# Shaping a minibinder for an ABC-type transport auxiliary lipoprotein

The surface this binder covers is built mainly from two short stretches of strand, their neighbouring loops and part of a helix. It mixes aromatic rings and prolines with polar and charged side chains. It belongs to the target, an ABC-type transport auxiliary lipoprotein component domain-containing protein.

Target sequence: MTLPSLRPIGRIFAILLLMAPSACGGLPGSAPTNFYILKTAVGLTADSGLSLAEGATVGIGPVQIPGYADRPQIVTFGSGAEINVSDFDHWAEPLSDAIKRVLTSNIATLIGAERVFAYPADFRPTKQSLQVAVNVIDITETGAGVARLTVRWHIKALYDNVVLARHAKTYESAATPGDYNSYANALSKLLGELSQDIAASLNGLNIS

The binder has 72 residues and three helices, and it starts as: MSSSESSEAARRIARQARERLKELESEGGFDPENSAEYAFLKYLLWMIERGEVRDEEEYYELRERFRRGAQQ

The two are predicted to dock like this:
Amino acid sequence: MTLPSLRPIGRIFAILLLMAPSACGGLPGSAPTNFYILKTAVGLTADSGLSLAEGATVGIGPVQIPGYADRPQIVTFGSGAEINVSDFDHWAEPLSDAIKRVLTSNIATLIGAERVFAYPADFRPTKQSLQVAVNVIDITETGAGVARLTVRWHIKALYDNVVLARHAKTYESAATPGDYNSYANALSKLLGELSQDIAASLNGLNIS
Amino acid sequence: MSSSESSEAARRIARQARERLKELESEGGFDPENSAEYAFLKYLLWMIERGEVRDEEEYYELRERFRRGAQQ
Repeated sequence: MTLPSLRPIGRIFAILLLMAPSACGGLPGSAPTNFYILKTAVGLTADSGLSLAEGATVGIGPVQIPGYADRPQIVTFGSGAEINVSDFDHWAEPLSDAIKRVLTSNIATLIGAERVFAYPADFRPTKQSLQVAVNVIDITETGAGVARLTVRWHIKALYDNVVLARHAKTYESAATPGDYNSYANALSKLLGELSQDIAASLNGLNIS
Repeated sequence: MSSSESSEAARRIARQARERLKELESEGGFDPENSAEYAFLKYLLWMIERGEVRDEEEYYELRERFRRGAQQ
């Protein structure tokens, strides 16, 4: 009668997951894939923390991205209508998730972490709860050494589902063509700029 | 069918990955930008959703590709 068990099997799986990048030794065969992340802004000024109405909270999300960018491979623009899809340079997480994480963190630094949450959250909204929804229209390197981020965002009162403000802006920064680390760093910088504009757009709202 | 059996393995792997992510995210001092384990688990879940990791062999291949890429 043999039940040493399902428990050691479960522990073996957990140990294997916990021991990721452990030394199983690579088999030759696949070219390595390079992985890139978007990062929170460095050097956001604490004095740019903008005041909101007393008790106001802000949910960040959803973030939607264009279909061509919604893949692991990093996509850049080529000439004309052509795009480049890199087989060996990937985002380490879904791009919409990365953007939401970065914006949530940046805006928390700007306006106070106790006021900011990732939307959706498990609590019922109050009359002081706001939502910032972000629609990324374009996110690319243009093929001419420019990282471009074109976005629309709107601010909504969560309690009664009323849109309070709508915004649209294009952000650009230099990026070295074919250098995906340069591109990821440029996008992270542009997300910092977007975060500041989102925070500023919150500061003038009338919440009744 | 083979895809049905692979789907069961992928779901089991995904469940364990989600459980581990919750543990990491609840730890004091957790920093997603400096956690290779967090990055791998997010990428793994994403590849499972895309149907690119369907069983344990593909999981180990993905883990090795990620490990080599992270060393660069």

All structures and outcomes here are computed, and only experiments could confirm them. Each variant is made from the running best, initially the starting design, and compared with it.

## Helices 2 and 3 against the target's strands and loops

Problem: What happens when binder helix 3 takes Y59F, R65S and F66V together?

Solution: The variant scores below the starting design, which stays. Beforehand, binder Phe66 rests against target Phe35, binder Arg65 only grazes the surface, and binder Tyr59 has no lasting contact. Afterwards, the binder cannot be placed reliably. Losing the contact between two rings is a plausible cause, but the mutations are not separated here.

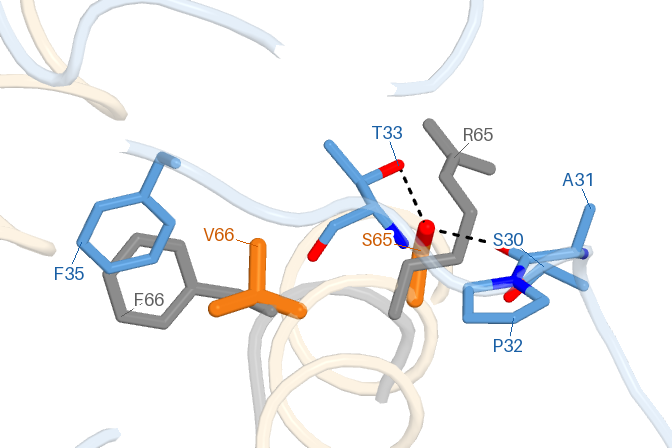
R65S and F66V near target Thr33 and Phe35, with old side chains gray, new ones orange and target residues blue. Throughout, dashed lines are the polar contacts of just the one model drawn; a bond that most other predictions lack is treated as absent in the text.

Problem: Does L41M, a flexible methionine for a branched leucine in helix 2, make a difference?

Solution: It scores about level with the running best and is not kept. Neither side chain touches the target steadily. The binder shifts and its Tyr43 loses a backbone hydrogen bond to target Ala92, apparently at little net cost.

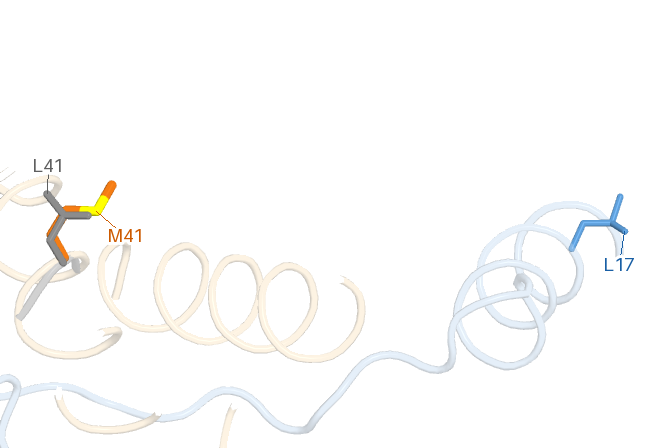
L41M, shown with target Leu17.

Problem: How do E5L in helix 1, G28P in the following loop and K42R in helix 2 fare as a set?

Solution: They score far below the running best. Of the original binder residues, only Lys42 engages the target, lying against Glu93 and forming a salt bridge with Asp97. The variant has no dependable placement. Arginine keeps the charge but changes its geometry, while proline restricts a backbone that glycine leaves free, so either might be responsible.

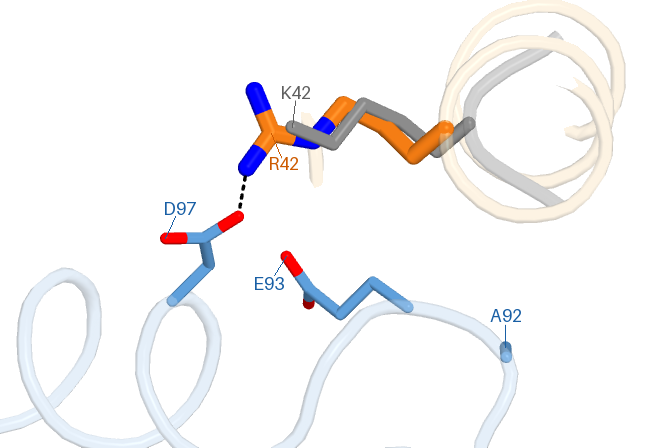
K42R beside target Ala92, Glu93 and Asp97.

Problem: What comes of R65V alone, in helix 3?

Solution: This variant scores above the starting design and becomes the running best. Binder Arg65 only brushes target Ser30, Ala31, Thr33 and Phe35. With valine, the binder shifts and the new side chain settles against target Phe35. A compact hydrophobic group probably suits that ring better than a long, charged one.

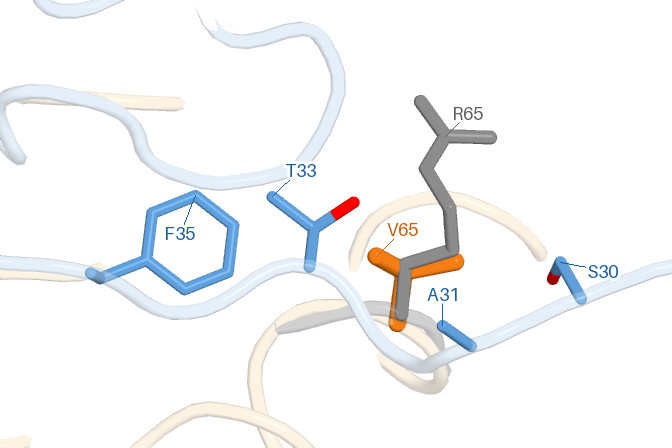
R65V with target Ser30, Ala31, Thr33 and Phe35.

## The binder's first loop and its aromatic side chains

Problem: Where does E33A, in the loop before helix 2, leave the design?

Solution: It scores far below the running best. Binder Glu33 lies against target Ile37, Lys39 and Thr40, hydrogen bonds to both the backbone and side chain of that threonine, and forms a salt bridge with target Arg101. Alanine's methyl group cannot supply those polar interactions, which likely explains why no clear binding arrangement emerges.

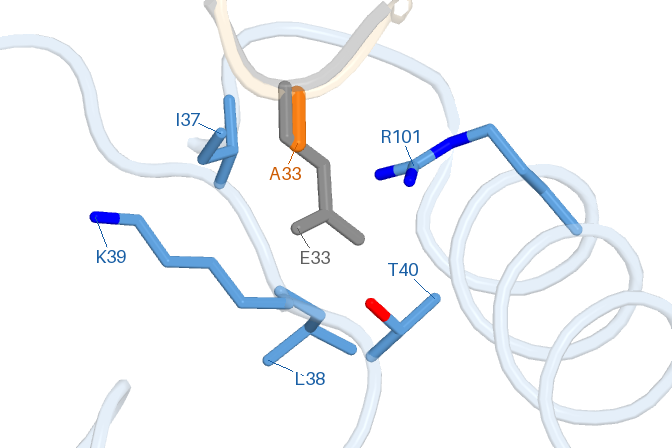
E33A laid onto the earlier design's pose, near target Lys39, Thr40 and Arg101.

Problem: And if helix 2 exchanges one aromatic residue for another, with W46H?

Solution: Histidine scores below tryptophan, which stays. Binder Trp46 spreads across target Arg71, Pro72 and the stretch from Trp91 to Pro94. With His46 the binder sits differently, and the new ring touches target Asp70 and Pro94, hydrogen bonding to the aspartate. That bond seems not to repay the loss of broad packing.

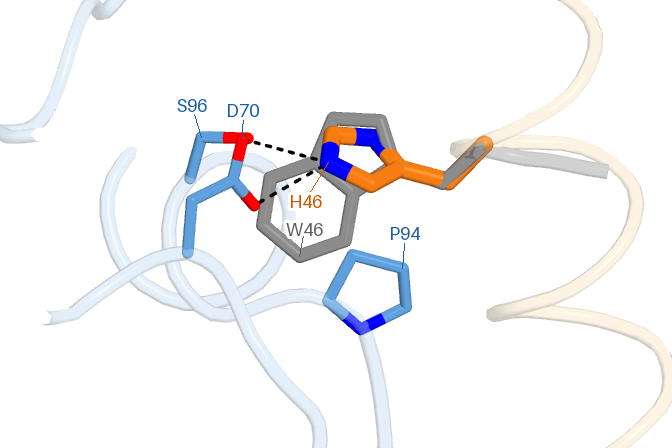
W46H with target Asp70, Pro94 and Ser96, the old binder laid onto the new pose.

Problem: F66Y adds a hydroxyl to a ring in helix 3. What is the effect?

Solution: The result scores far below the running best. Binder Phe66 leans on target Phe35, whereas the tyrosine variant cannot be positioned with confidence. The hydroxyl may lack room or a hydrogen bonding partner.

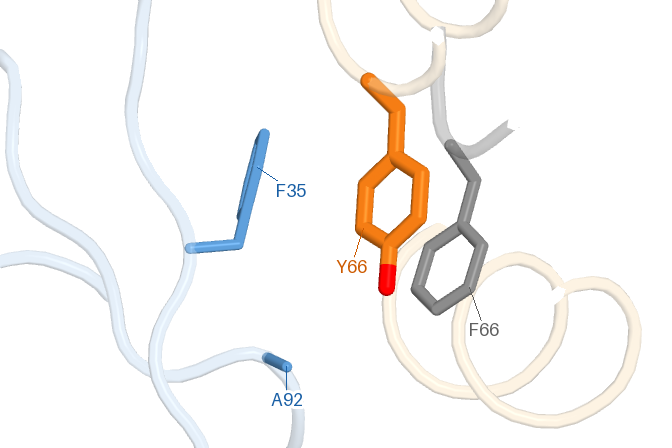
F66Y beside target Phe35 and Ala92.

Problem: What about G28P in the loop, combined with F66W and G69L in helix 3?

Solution: The combination scores far below the running best, and its placement is uncertain. Originally, binder Gly28 has no steady contact, binder Phe66 meets target Phe35, and binder Gly69 skims target Thr33, Asn34 and Phe35. Larger side chains could crowd this patch, or proline could distort the loop; no single mutation can be blamed.

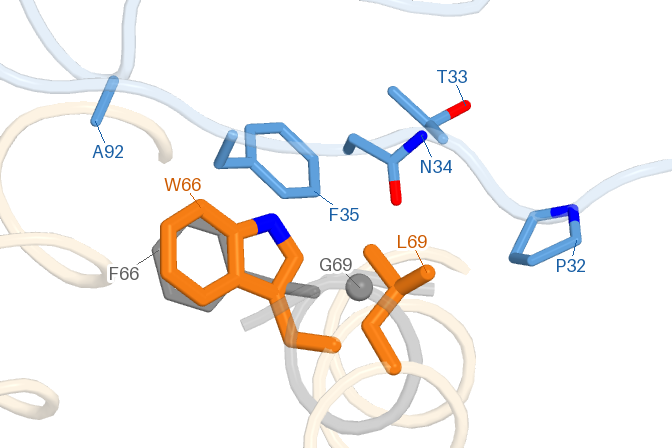
F66W and G69L laid onto the earlier design's pose, by target Thr33, Asn34 and Phe35.

Problem: How does F66V do on its own?

Solution: Valine scores far below phenylalanine and gives no trustworthy complex. It is hydrophobic, but probably too short to replace the ring against target Phe35. Together with F66Y, this suggests that binder position 66 needs a particular shape as well as a nonpolar surface.

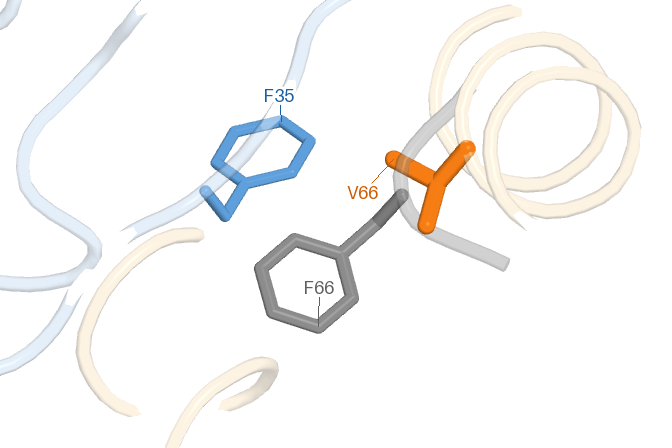
F66V laid onto the earlier design's pose, with target Phe35.

## Around target Pro72 and the charged residues

Problem: Suppose helix 2 takes K42M and M47Q, and the loop after it takes E52K. What follows?

Solution: The variant scores far below the running best. The binder shifts, and its Met42 still touches target Glu93 but lacks lysine's salt bridge to target Asp97. Binder Gln47 hardly reaches target Pro72, where methionine rests, and binder position 52 has no steady contact either way. The lost charge pair and the reduced packing may both contribute.

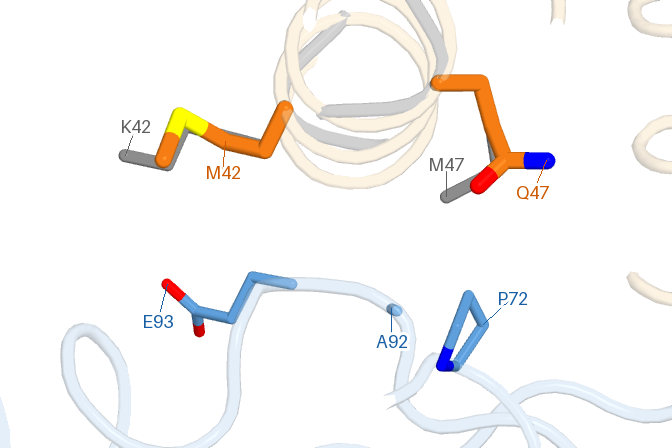
K42M and M47Q with target Pro72 and Glu93, the old binder laid onto the new pose.

Problem: What does R50Y do, late in helix 2?

Solution: It scores far below the running best. Binder Arg50 lies against target Pro72, and with tyrosine no reliable arrangement is found. Aromatic rings often pair well with proline, so the contacts do not explain this result.

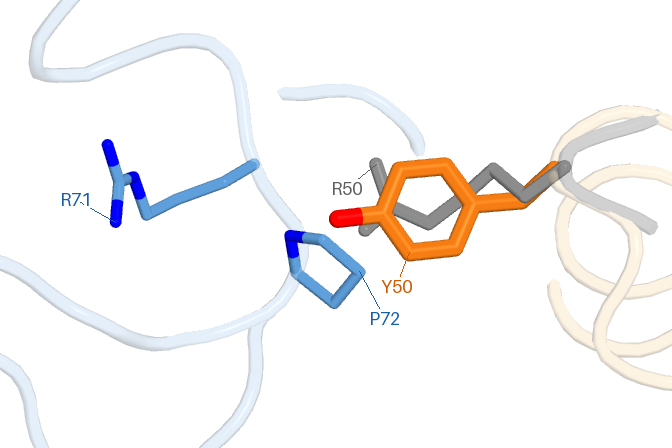
R50Y laid onto the earlier design's pose, beside target Arg71 and Pro72.

Problem: How does the design respond to E33K in the first loop?

Solution: Lysine scores far below glutamate, leaving the binder's position unresolved. It would put a positive charge near target Arg101 and cannot accept hydrogen bonds from target Thr40 as a carboxylate can. Since alanine also fares badly, losing the glutamate may be explanation enough, even without repulsion.

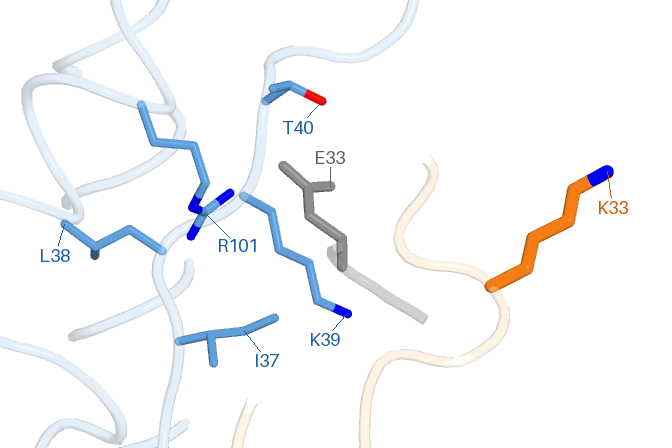
E33K laid onto the earlier design's pose, near target Lys39, Thr40 and Arg101.

Problem: What happens with three new glutamates, S4E and Q16E in helix 1 and V65E in helix 3?

Solution: The variant scores above the running best, and all three mutations are carried forward. The binder shifts, and its position 65 trades packing against target Phe35 for contact and a hydrogen bond with target Thr33. Binder Glu16 touches target Ile9, whereas Gln16 has no steady partner in the preceding design. Binder position 4 stays unengaged. The new hydrogen bond may help, but its share is not isolated.

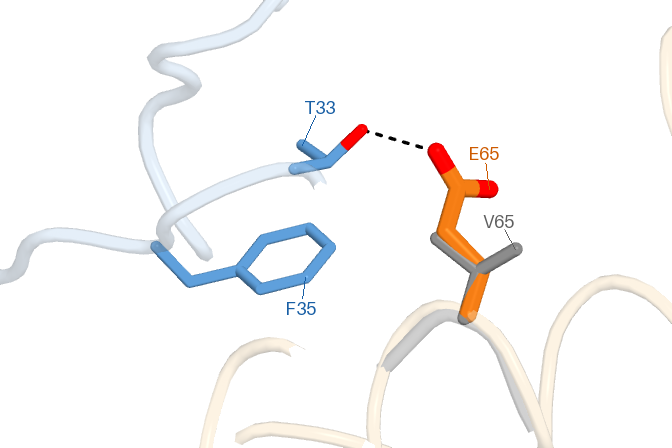
V65E with target Thr33 and Phe35, the old binder laid onto the new pose.

## The early turns of helix 2

Problem: Does A36S, adding a hydroxyl early in helix 2, change the outcome?

Solution: It scores about the same as the running best, so alanine stays. Binder Ala36 touches target Met1, Leu3 and Pro4, while serine, in a shifted binder, holds no steady contact. These contacts with the tip of the target chain appear to matter little.

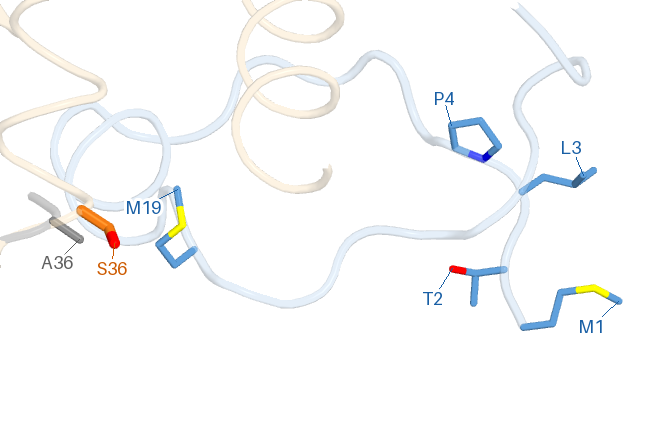
A36S with target Met1, Leu3 and Pro4.

Problem: One turn further along, what does A39F bring?

Solution: It scores far above the running best and takes its place. Binder Ala39 scarcely reaches target Met1 and Ala92. Phenylalanine nestles against target Ile37, Ala92, Glu93 and Arg101, and as the binder shifts, its Tyr38 also meets that arginine. The ring probably fills unused space, lined by nonpolar groups and the carbon stems of charged side chains.

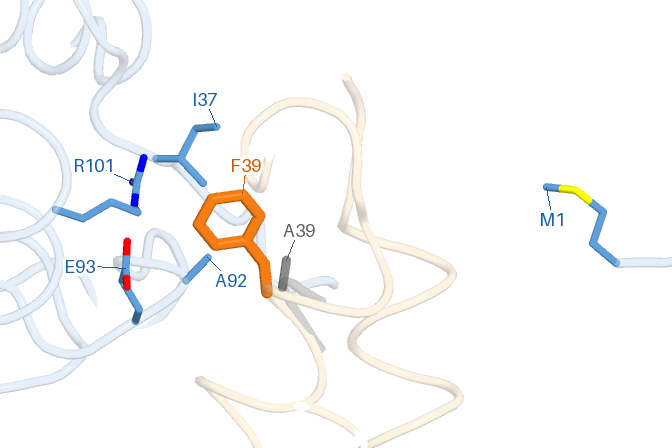
A39F among target Ile37, Ala92, Glu93 and Arg101.

Problem: How do Y38T, F39Y and Y43S, all in helix 2, fare together?

Solution: They score far below the running best, with no convincing placement, and are dropped. Threonine removes the binder ring that meets target Arg101. Serine removes the one that rests on target Phe35 and Ala92 and hydrogen bonds to target His90. Binder Tyr39 adds a hydroxyl at a well packed site. Any of these could contribute.

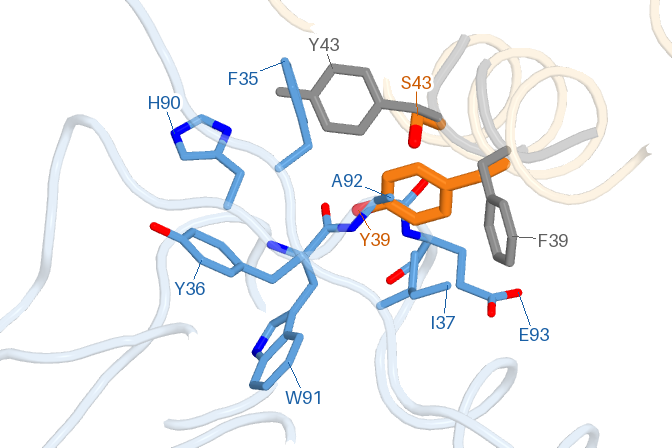
F39Y and Y43S laid onto the earlier design's pose, with target Phe35, Ile37, His90 and Ala92.

## The whole interface

The overall best design carries S4E, Q16E, A39F and R65E, the last reached by way of valine. It scores far above the start, and its interface is predicted with confidence.

Final sequence: MSSEESSEAARRIAREARERLKELESEGGFDPENSAEYFFLKYLLWMIERGEVRDEEEYYELREEFRRGAQQ

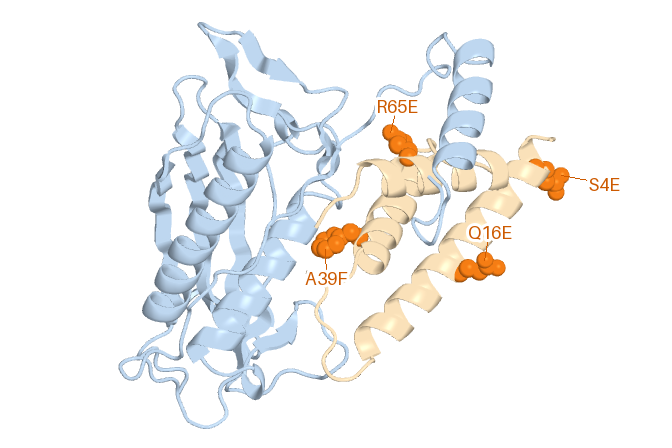
The final complex, with the target pale blue, the binder pale orange and side chains that differ from the start as orange spheres.

What does this target want from a binder? The predictions favor an aromatic centre. Binder Phe39 fits between target Ile37, Ala92, Glu93 and Arg101, binder Trp46 spans the patch around target Pro72 and Pro94, and binder Phe66 meets target Phe35. Binder Tyr43, hydrogen bonded to target His90, also belongs here, though it is never changed alone.

Around that centre, they favor glutamate at binder position 33, facing target Thr40 and Arg101, and arginine at binder position 50, against target Pro72. Grouped mutations give less direct support to binder Lys42 opposite target Asp97 and binder Met47 on target Pro72. Binder position 65 is more permissive, accepting valine against target Phe35 or glutamate bonded to target Thr33.

The predictions argue against removing or reversing the charge of binder Glu33, shrinking its Trp46 to histidine, replacing its Arg50 with tyrosine, or exchanging its Phe66 for valine or even the closely related tyrosine.